# Side-chain swaps in a minibinder against ferredoxin

Ferredoxin target: MEDKEILIGKYKVKVLRDGCIGAGSCIAVSPAVFKLDENNKAVFVDGAADEAENILMAAQSCPTKAIVVTDTETGKQVWPD

Starting minibinder, 91 residues: SMRRHMRLATVESLIIFKDVAIGQGDPGLKKVIDTIDASIIKLKDAGVSNNEVRRIRSDFRELFGMERKRNPRIAEHIQAVIQLLNLLLRA

In silico complex, binder last:
């Protein structure tokens, strides 16, 4: 299954499936954006939306850095940094 | 508040991790499970100090060192807790 990415506010958010171990920290921080699929990989909920700071913290909590966050206003990857 | 949010997110992550650790059926994870339980109790207290949070983080850093070769999957869950505690200290 290919890596999915989605636009949420100013952030483009991508989950790198091969790196995801299903730790669940991103869901604990931002359940409004993330859920686990049937293979224990983080995917986006329908209608995913959350505050930019919370999305960034969810990504930062990932132990394998599998959640990539890009600021679409600057074009720069803000996480992993 | 962001501190309250991150504190409660850390508790939820620890509850999930406890289930994973118990599911291993490994008696060698007793210290991991006991540390999770003690940390949940402390972190459910809205008044928990940053000194106490740093002490909890130190406990999990020690567990990470003990588990990283023996049980890399468990060590990755420990690292997720450490990252949440780092974020909590910044909130």
């Amino acid at each position: 299954m290919e890596d999915k990415e989605i636009l949420i506010g100013k952030y483009k958010v991508k989950v790198l499936r091969d790196g995801c171990i299903g730790a669940g920290s991103c869901i604990a921080v931002s359940p409004a954006v993330f859920k686990l699929d049937e293979n224990n990989k983080a995917v986006f909920v329908d209608g995913a939306a959350d505050e930019a700071e919370n999305i960034l913290m969810a990504a930062q909590s990932c132990p394998t850095k599998a959640i990539v966050v890009t600021d679409t206003e600057t074009g720069k990857q803000v996480w992993p940094d | 508040s962001m501190r309250r949010h991150m504190r409660l997110a850390t508790v939820e992550s620890l509850i999930i991790f406890k289930d994973v650790a118990i599911g291993q059926g490994d008696p060698g994870l007793k210290k991991v499970i006991d540390t999770i339980d003690a940390s949940i109790i402390k972190l459910k207290d809205a008044g928990v100090s940053n000194n106490e949070v740093r002490r909890i983080r130190s406990d999990f850093r020690e567990l990470f060192g003990m588990e990283r070769k023996r049980n890399p999957r468990i060590a990755e869950h420990i690292q997720a807790v450490i990252q949440l505690l780092n974020l909590l200290l910044r909130a």

The site on ferredoxin combines loop and helical surface. The loop from Ile21 to Gly24 leads into a helix bearing Ser25, Ala28 and Val29. Another helical stretch supplies Glu53, Met57, Gln60 and Ser61, and is followed by the loop residues Cys62, Pro63 and Thr64.

The binder meets this surface with helices 1 and 4. Helix 1 lies against target residues Ala28, Val29, Glu53 and Met57, while helix 4 runs from Ile21 and Ala23 past Pro63 to Ser61 and Met57.

All structures and binding effects described here are computed, not measured. Each mutant carries a single swap and is compared with the parent, the best design up to that point. A swap is carried forward only where stated.

## Helix 4 against Ser61 and Ile21

L84F replaces a binder leucine that rests against target Ser25 and Ser61. Once this swap is made, the binder is predicted to hold ferredoxin far more loosely. The mutant has no reliable modelled placement, so its contacts are unknown. The space between the serines plausibly cannot accommodate a rigid aromatic ring.

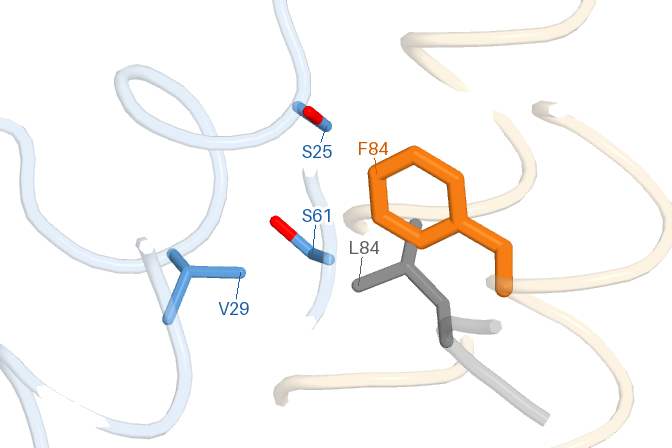
L84F near target Ser25, Val29 and Ser61, with the old side chain in gray, the new one in orange and target residues in blue. Only one of the repeated predictions is pictured each time, with dashes for its possible hydrogen bonds; only those that persist from model to model count as bonds in the text.

E76T shortens a binder glutamate that touches target Ile21. The swap is predicted to be roughly affinity-neutral. Thr76 retains Ile21 and also reaches Pro63, suggesting that a smaller polar residue is an adequate substitute in this parent.

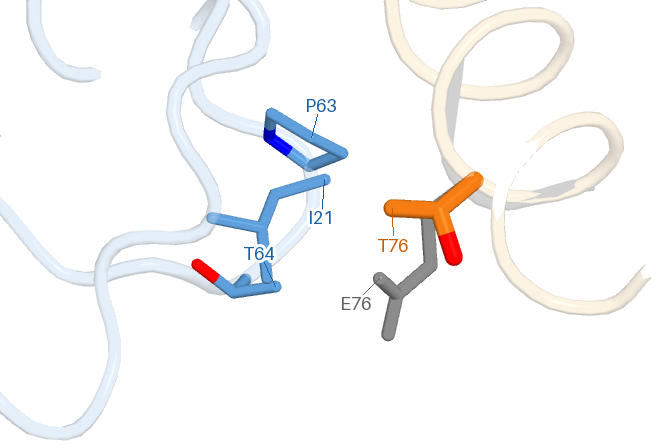
E76T with target Ile21, Pro63 and Thr64.

## Helix 1 along Gly22 to Ser25

I16H exchanges a binder isoleucine that only grazes target Ala23. With this swap, binding is expected to be far better, and the mutant becomes the parent. His16 forms a hydrogen bond to the backbone of target Gly22. Glycine leaves its backbone relatively accessible, and the gain probably comes from giving it a polar partner, which isoleucine cannot be.

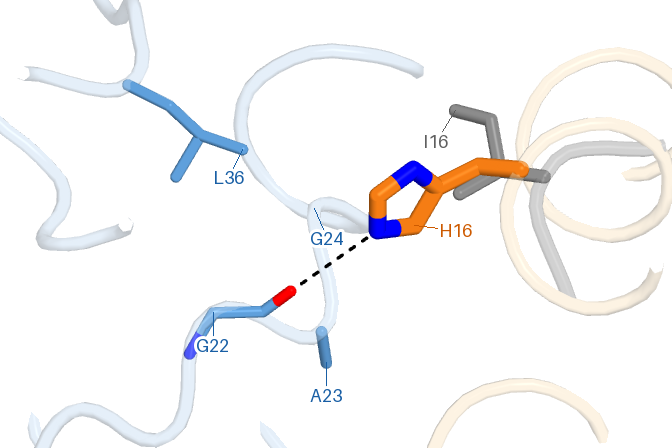
I16H beside target Gly22, Ala23, Gly24 and Leu36.

S13T adds a methyl group to binder Ser13, which has only marginal contact with target Ala23, Ser25 and Ala28. According to the model, the swap likely enhances binding, and it joins His16 in the parent. Thr13 settles against Ser25, while binder His16 gains contact with target Ala23 and binder His77 with target Ile21. The added bulk may fill a small gap and help both helices seat.

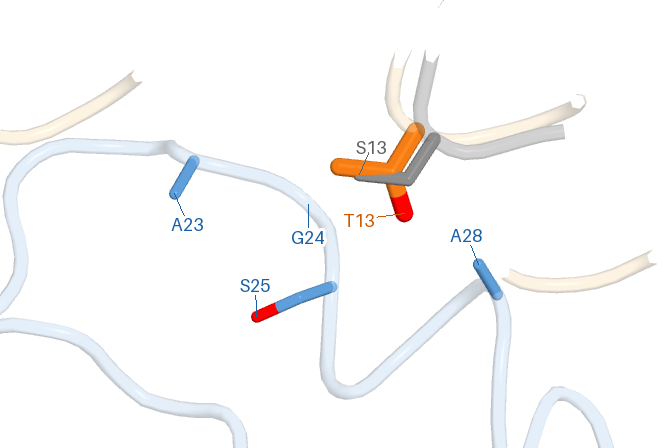
S13T among target Ala23, Gly24, Ser25 and Ala28.

## Around the Ile21 and Pro63 loops

Q79I puts a branched hydrocarbon in place of binder Gln79, which leans on target Pro63. Once it is introduced, the binder is predicted to bind about as before. Ile79 touches the same proline, so greater hydrophobicity appears to add little here.

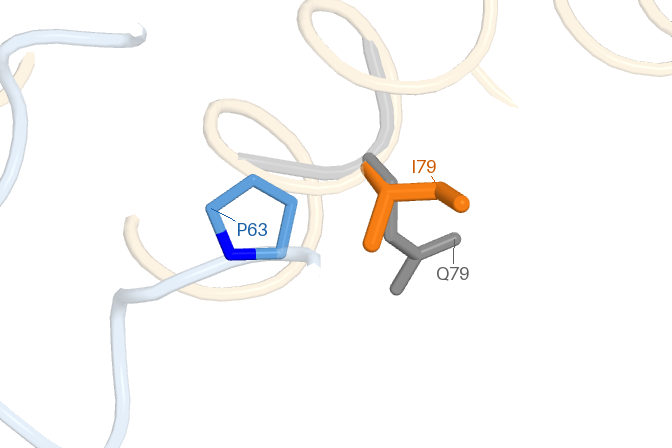
Q79I next to target Pro63.

A80N enlarges binder Ala80, which also sits against target Pro63. The prediction classes this swap as strongly affinity-reducing. No dependable bound arrangement emerges for the mutant. Alanine probably lets helix 4 approach the target closely, leaving too little room for a larger, polar amide.

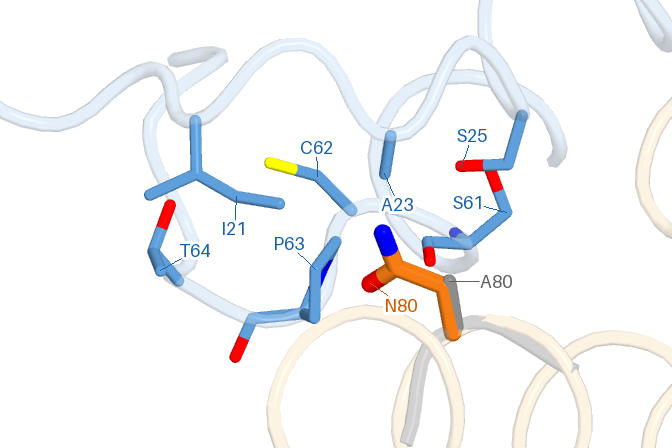
A80N laid onto the parent's pose, with target residues including Ile21, Ala23, Ser61 and Pro63.

R73S removes the long, charged side chain of binder Arg73, which has no persistent target contact in the current parent. If the swap is made, predicted binding is comparable. Ser73 likewise makes no lasting contact, consistent with a peripheral position.

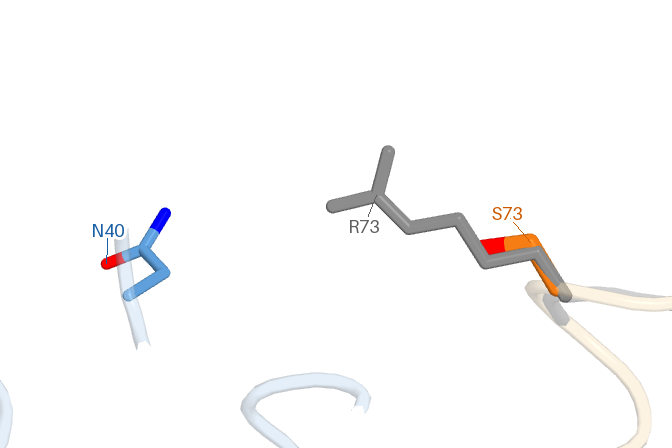
R73S with target Asn40.

E76V changes binder Glu76, which in this parent touches both Ile21 and Thr64 of the target. The model indicates that the swap greatly diminishes binding. Val76 keeps Ile21 but trades Thr64 for Pro63. The similarly shaped threonine makes the same contacts without a penalty, which may point to a need for polarity. The two swaps are made in different parents, however, so the comparison is imperfect.

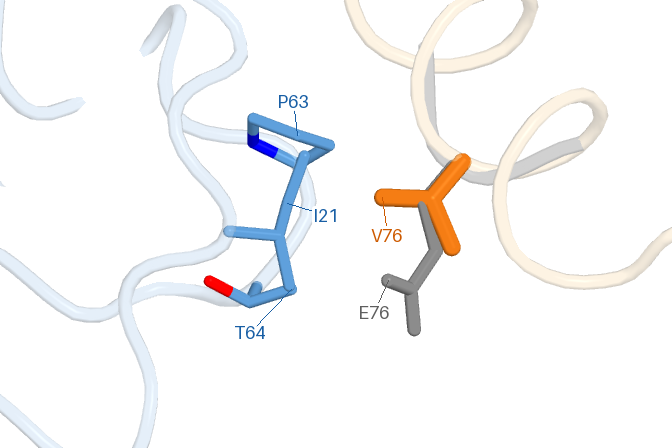
E76V near target Ile21, Pro63 and Thr64.

H16I restores the starting residue at binder position 16, where histidine hydrogen-bonds to the target's Gly22 backbone and touches Ala23. With isoleucine back in place, the binder is predicted to bind more loosely. Ile16 merely brushes Gly22, Ala23 and Gly24, and a new contact between binder His5 and target Val29 does not compensate. This supports the inference that the backbone hydrogen bond matters.

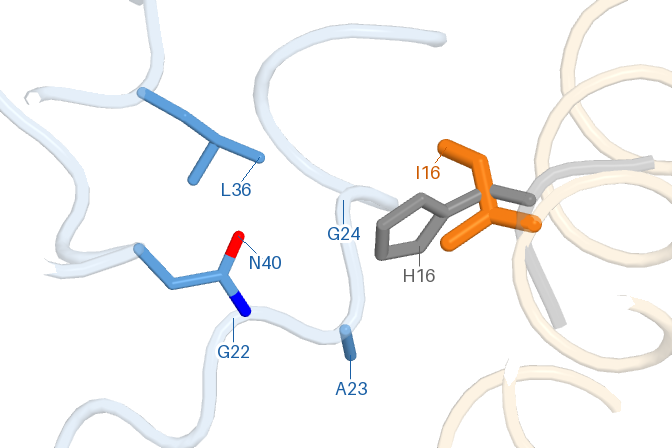
H16I with target Gly22, Ala23, Gly24, Leu36 and Asn40.

E76A cuts binder Glu76, the neighbor of target Ile21 and Thr64, down to a methyl side chain. Its computed effect is a large reduction in affinity. Ala76 retains only Ile21, and farther along the helix binder Leu87 loses target Gln60. The glutamate may therefore help position helix 4 as a whole.

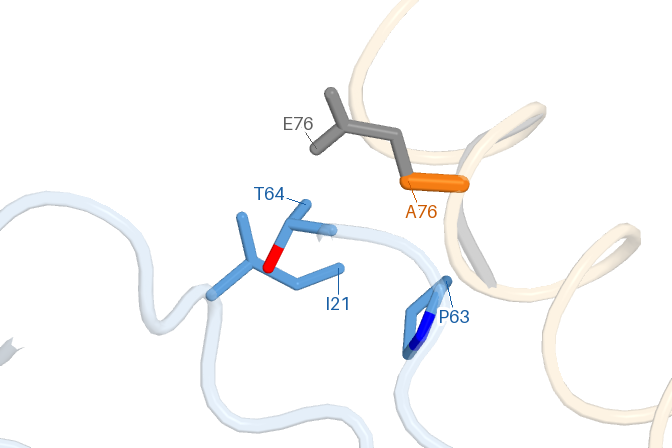
E76A beside target Ile21, Pro63 and Thr64.

## Helix 4 along Gln60 to Thr64

L84P introduces proline where binder Leu84 spans target Ser25 and Ser61. If this swap is made, binding is expected to be much poorer. Pro84 touches Ser61 but no longer Ser25. Proline is shorter than leucine and lacks the backbone NH used in helical hydrogen bonding, so both lost packing and helix strain could contribute.

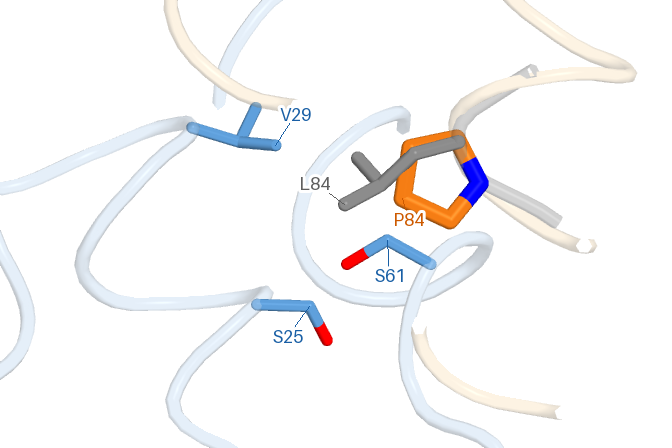
L84P with target Ser25, Val29 and Ser61.

Q83M replaces binder Gln83, which hydrogen-bonds to the backbone of target Gln60 and lies against Ser61. By the model's account, the swap has little effect on binding. Met83 gives up the hydrogen bond but contacts both Ser61 and Cys62, so added packing may offset the lost polar interaction.

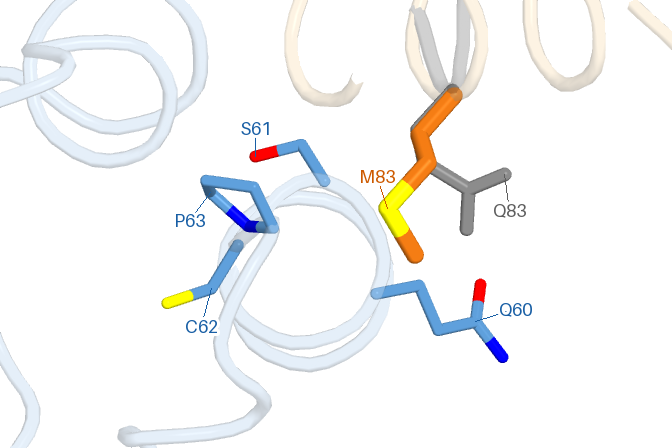
Q83M alongside target Gln60, Ser61, Cys62 and Pro63.

E76F places an aromatic ring where binder Glu76 meets target Ile21 and Thr64. Once the ring is present, the modelled binding is far weaker. Phe76 keeps both neighbors, but binder His77, Gln79 and Leu84 lose their contacts with target Ile21, Pro63 and Ser25, respectively. The ring may displace helix 4. Small, branched and aromatic nonpolar residues all fare badly in this parent, which suggests that size alone is not the explanation.

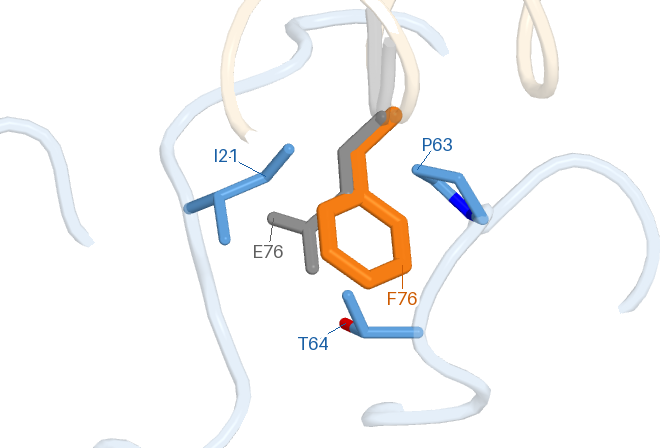
E76F near target Ile21, Pro63 and Thor64.

## The N-terminal part of helix 1

H5T shortens binder His5, which hydrogen-bonds to the backbone of target Val29. The swap is predicted to be strongly affinity-reducing. Thr5 loses the bond and scarcely reaches Val29. Although threonine has a hydroxyl group, it is probably too short to span the distance that histidine covers.

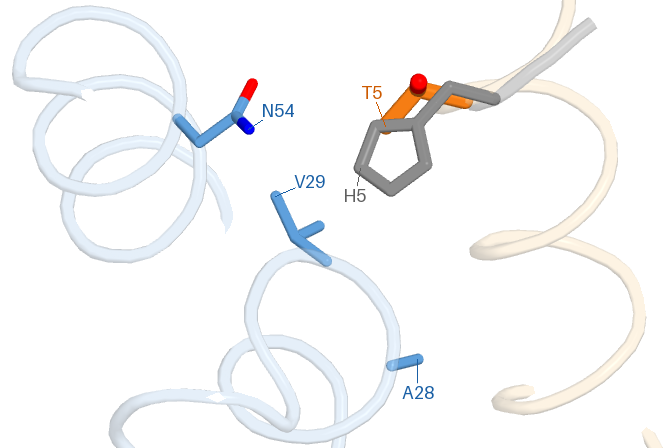
H5T with target Ala28, Val29 and Asn54.

M2R brings a positive charge to binder position 2, where methionine lies across target Glu53 and Met57. With this swap, binding is expected to be comparable. Arg2 preserves both contacts and adds a salt bridge to Glu53. An ion pair near the end of a helix may be exposed enough that competition from water cancels most of its benefit.

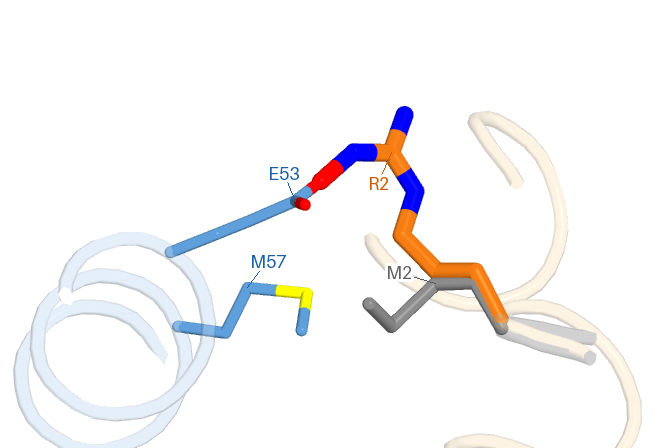
M2R beside target Glu53 and Met57.

A9S adds a hydroxyl to binder Ala9, which nestles against target Ala28 and Val29. The model suggests essentially no change in binding. Ser9 keeps both contacts and hydrogen-bonds to the Ala28 backbone, while target Val29 gains packing from binder His5 and loses it from binder Met6. These changes may balance, or the new bond may only repay the cost of removing water from the hydroxyl.

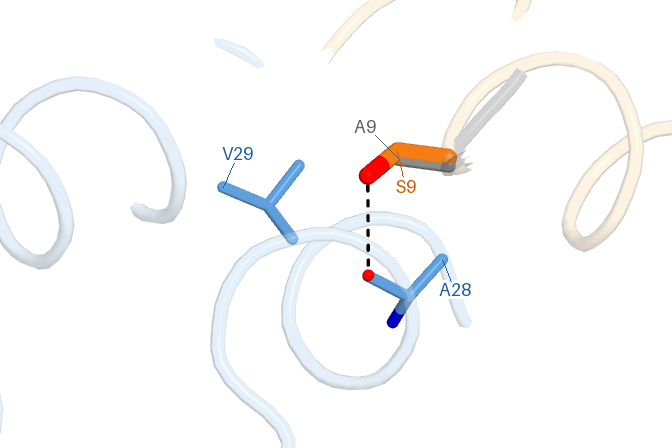
A9S against target Ala28 and Val29.

## The surface around Ser61 and Pro63

Q83N removes one methylene from binder Gln83, which bonds to the target's Gln60 backbone and contacts Ser61. Once the swap is made, the binder is predicted to bind more tightly, and this mutant becomes the parent. Asn83 stays against Ser61 and now hydrogen-bonds to the backbone of Ser61 and Cys62. The shorter amide seems better matched to this stretch of backbone, which methionine touches but does not bond to.

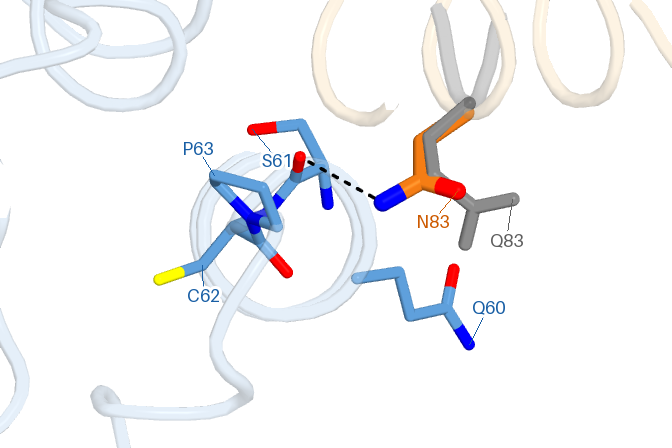
Q83N with target Gln60, Ser61, Cys62 and Pro63.

L84R substitutes a long, charged side chain for binder Leu84, between target Ser25 and Ser61. The computed effect is a severe loss of affinity. The mutant cannot be placed on the target with confidence, and arginine probably forces both bulk and charge into a confined space. Together with phenylalanine and proline, it suggests that the position needs something close to leucine in shape and helix preference.

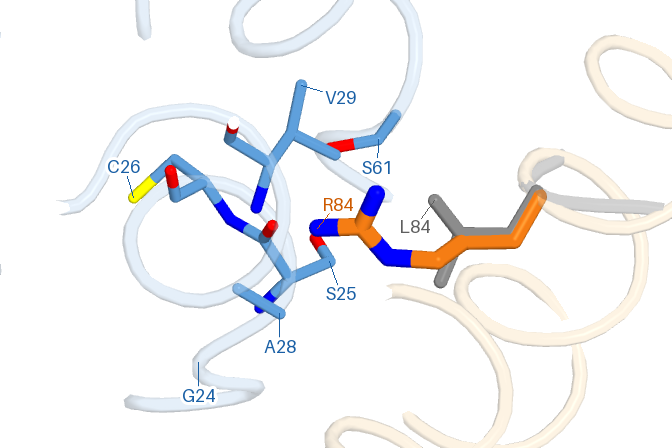
L84R laid onto the parent's pose, with target residues including Ser25, Cys26, Val29 and Ser61.

Q79A trims binder Gln79 where it meets target Pro63. If this swap is made, predicted binding stays about the same. Ala79 only skims the proline. Since glutamine, isoleucine and alanine behave similarly, this side-chain contact appears to contribute little.

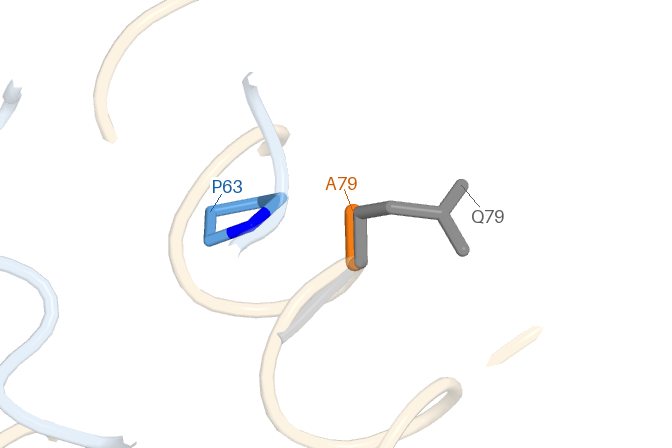
Q79A next to target Pro63.

## The whole interface

The highest-ranked design carries S13T, I16H and Q83N. It is predicted to bind far better than the starting design, and its interface is modelled with confidence.

Final sequence: SMRRHMRLATVETLIHFKDVAIGQGDPGLKKVIDTIDASIIKLKDAGVSNNEVRRIRSDFRELFGMERKRNPRIAEHIQAVINLLNLLLRA

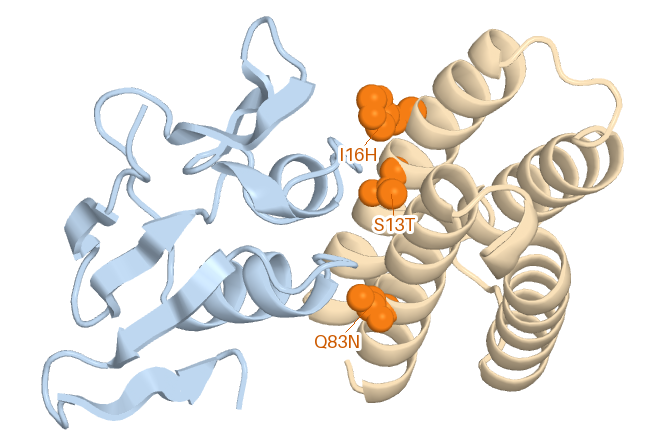
The final complex, with ferredoxin in pale blue, the binder in pale orange and the side chains that differ from the start as orange spheres.

The predictions favor a binder whose polar side chains reach ferredoxin's backbone at a suitable distance: His5 to target Val29, His16 to Gly22, and Asn83 to Ser61 and Cys62. Threonine at binder position 5 and isoleucine at 16 forfeit those bonds. An added polar interaction is not sufficient in itself, since neither Ser9 nor Arg2 improves predicted binding.

They also favor closely sized packing residues, with binder Thr13 against target Ser25, Ala80 against Pro63, and Leu84 between Ser25 and Ser61. Binder position 76, beside target Ile21 and Thr64, appears to prefer a polar side chain. Glutamate is the best-supported choice, as threonine is examined only in the starting design.

Binder positions 2, 9, 73 and 79 tolerate the swaps tested and offer the most freedom. The predictions weigh most heavily against shortening His5 to threonine, enlarging Ala80 to asparagine, placing alanine, valine or phenylalanine at 76, and replacing Leu84 with phenylalanine, proline or arginine.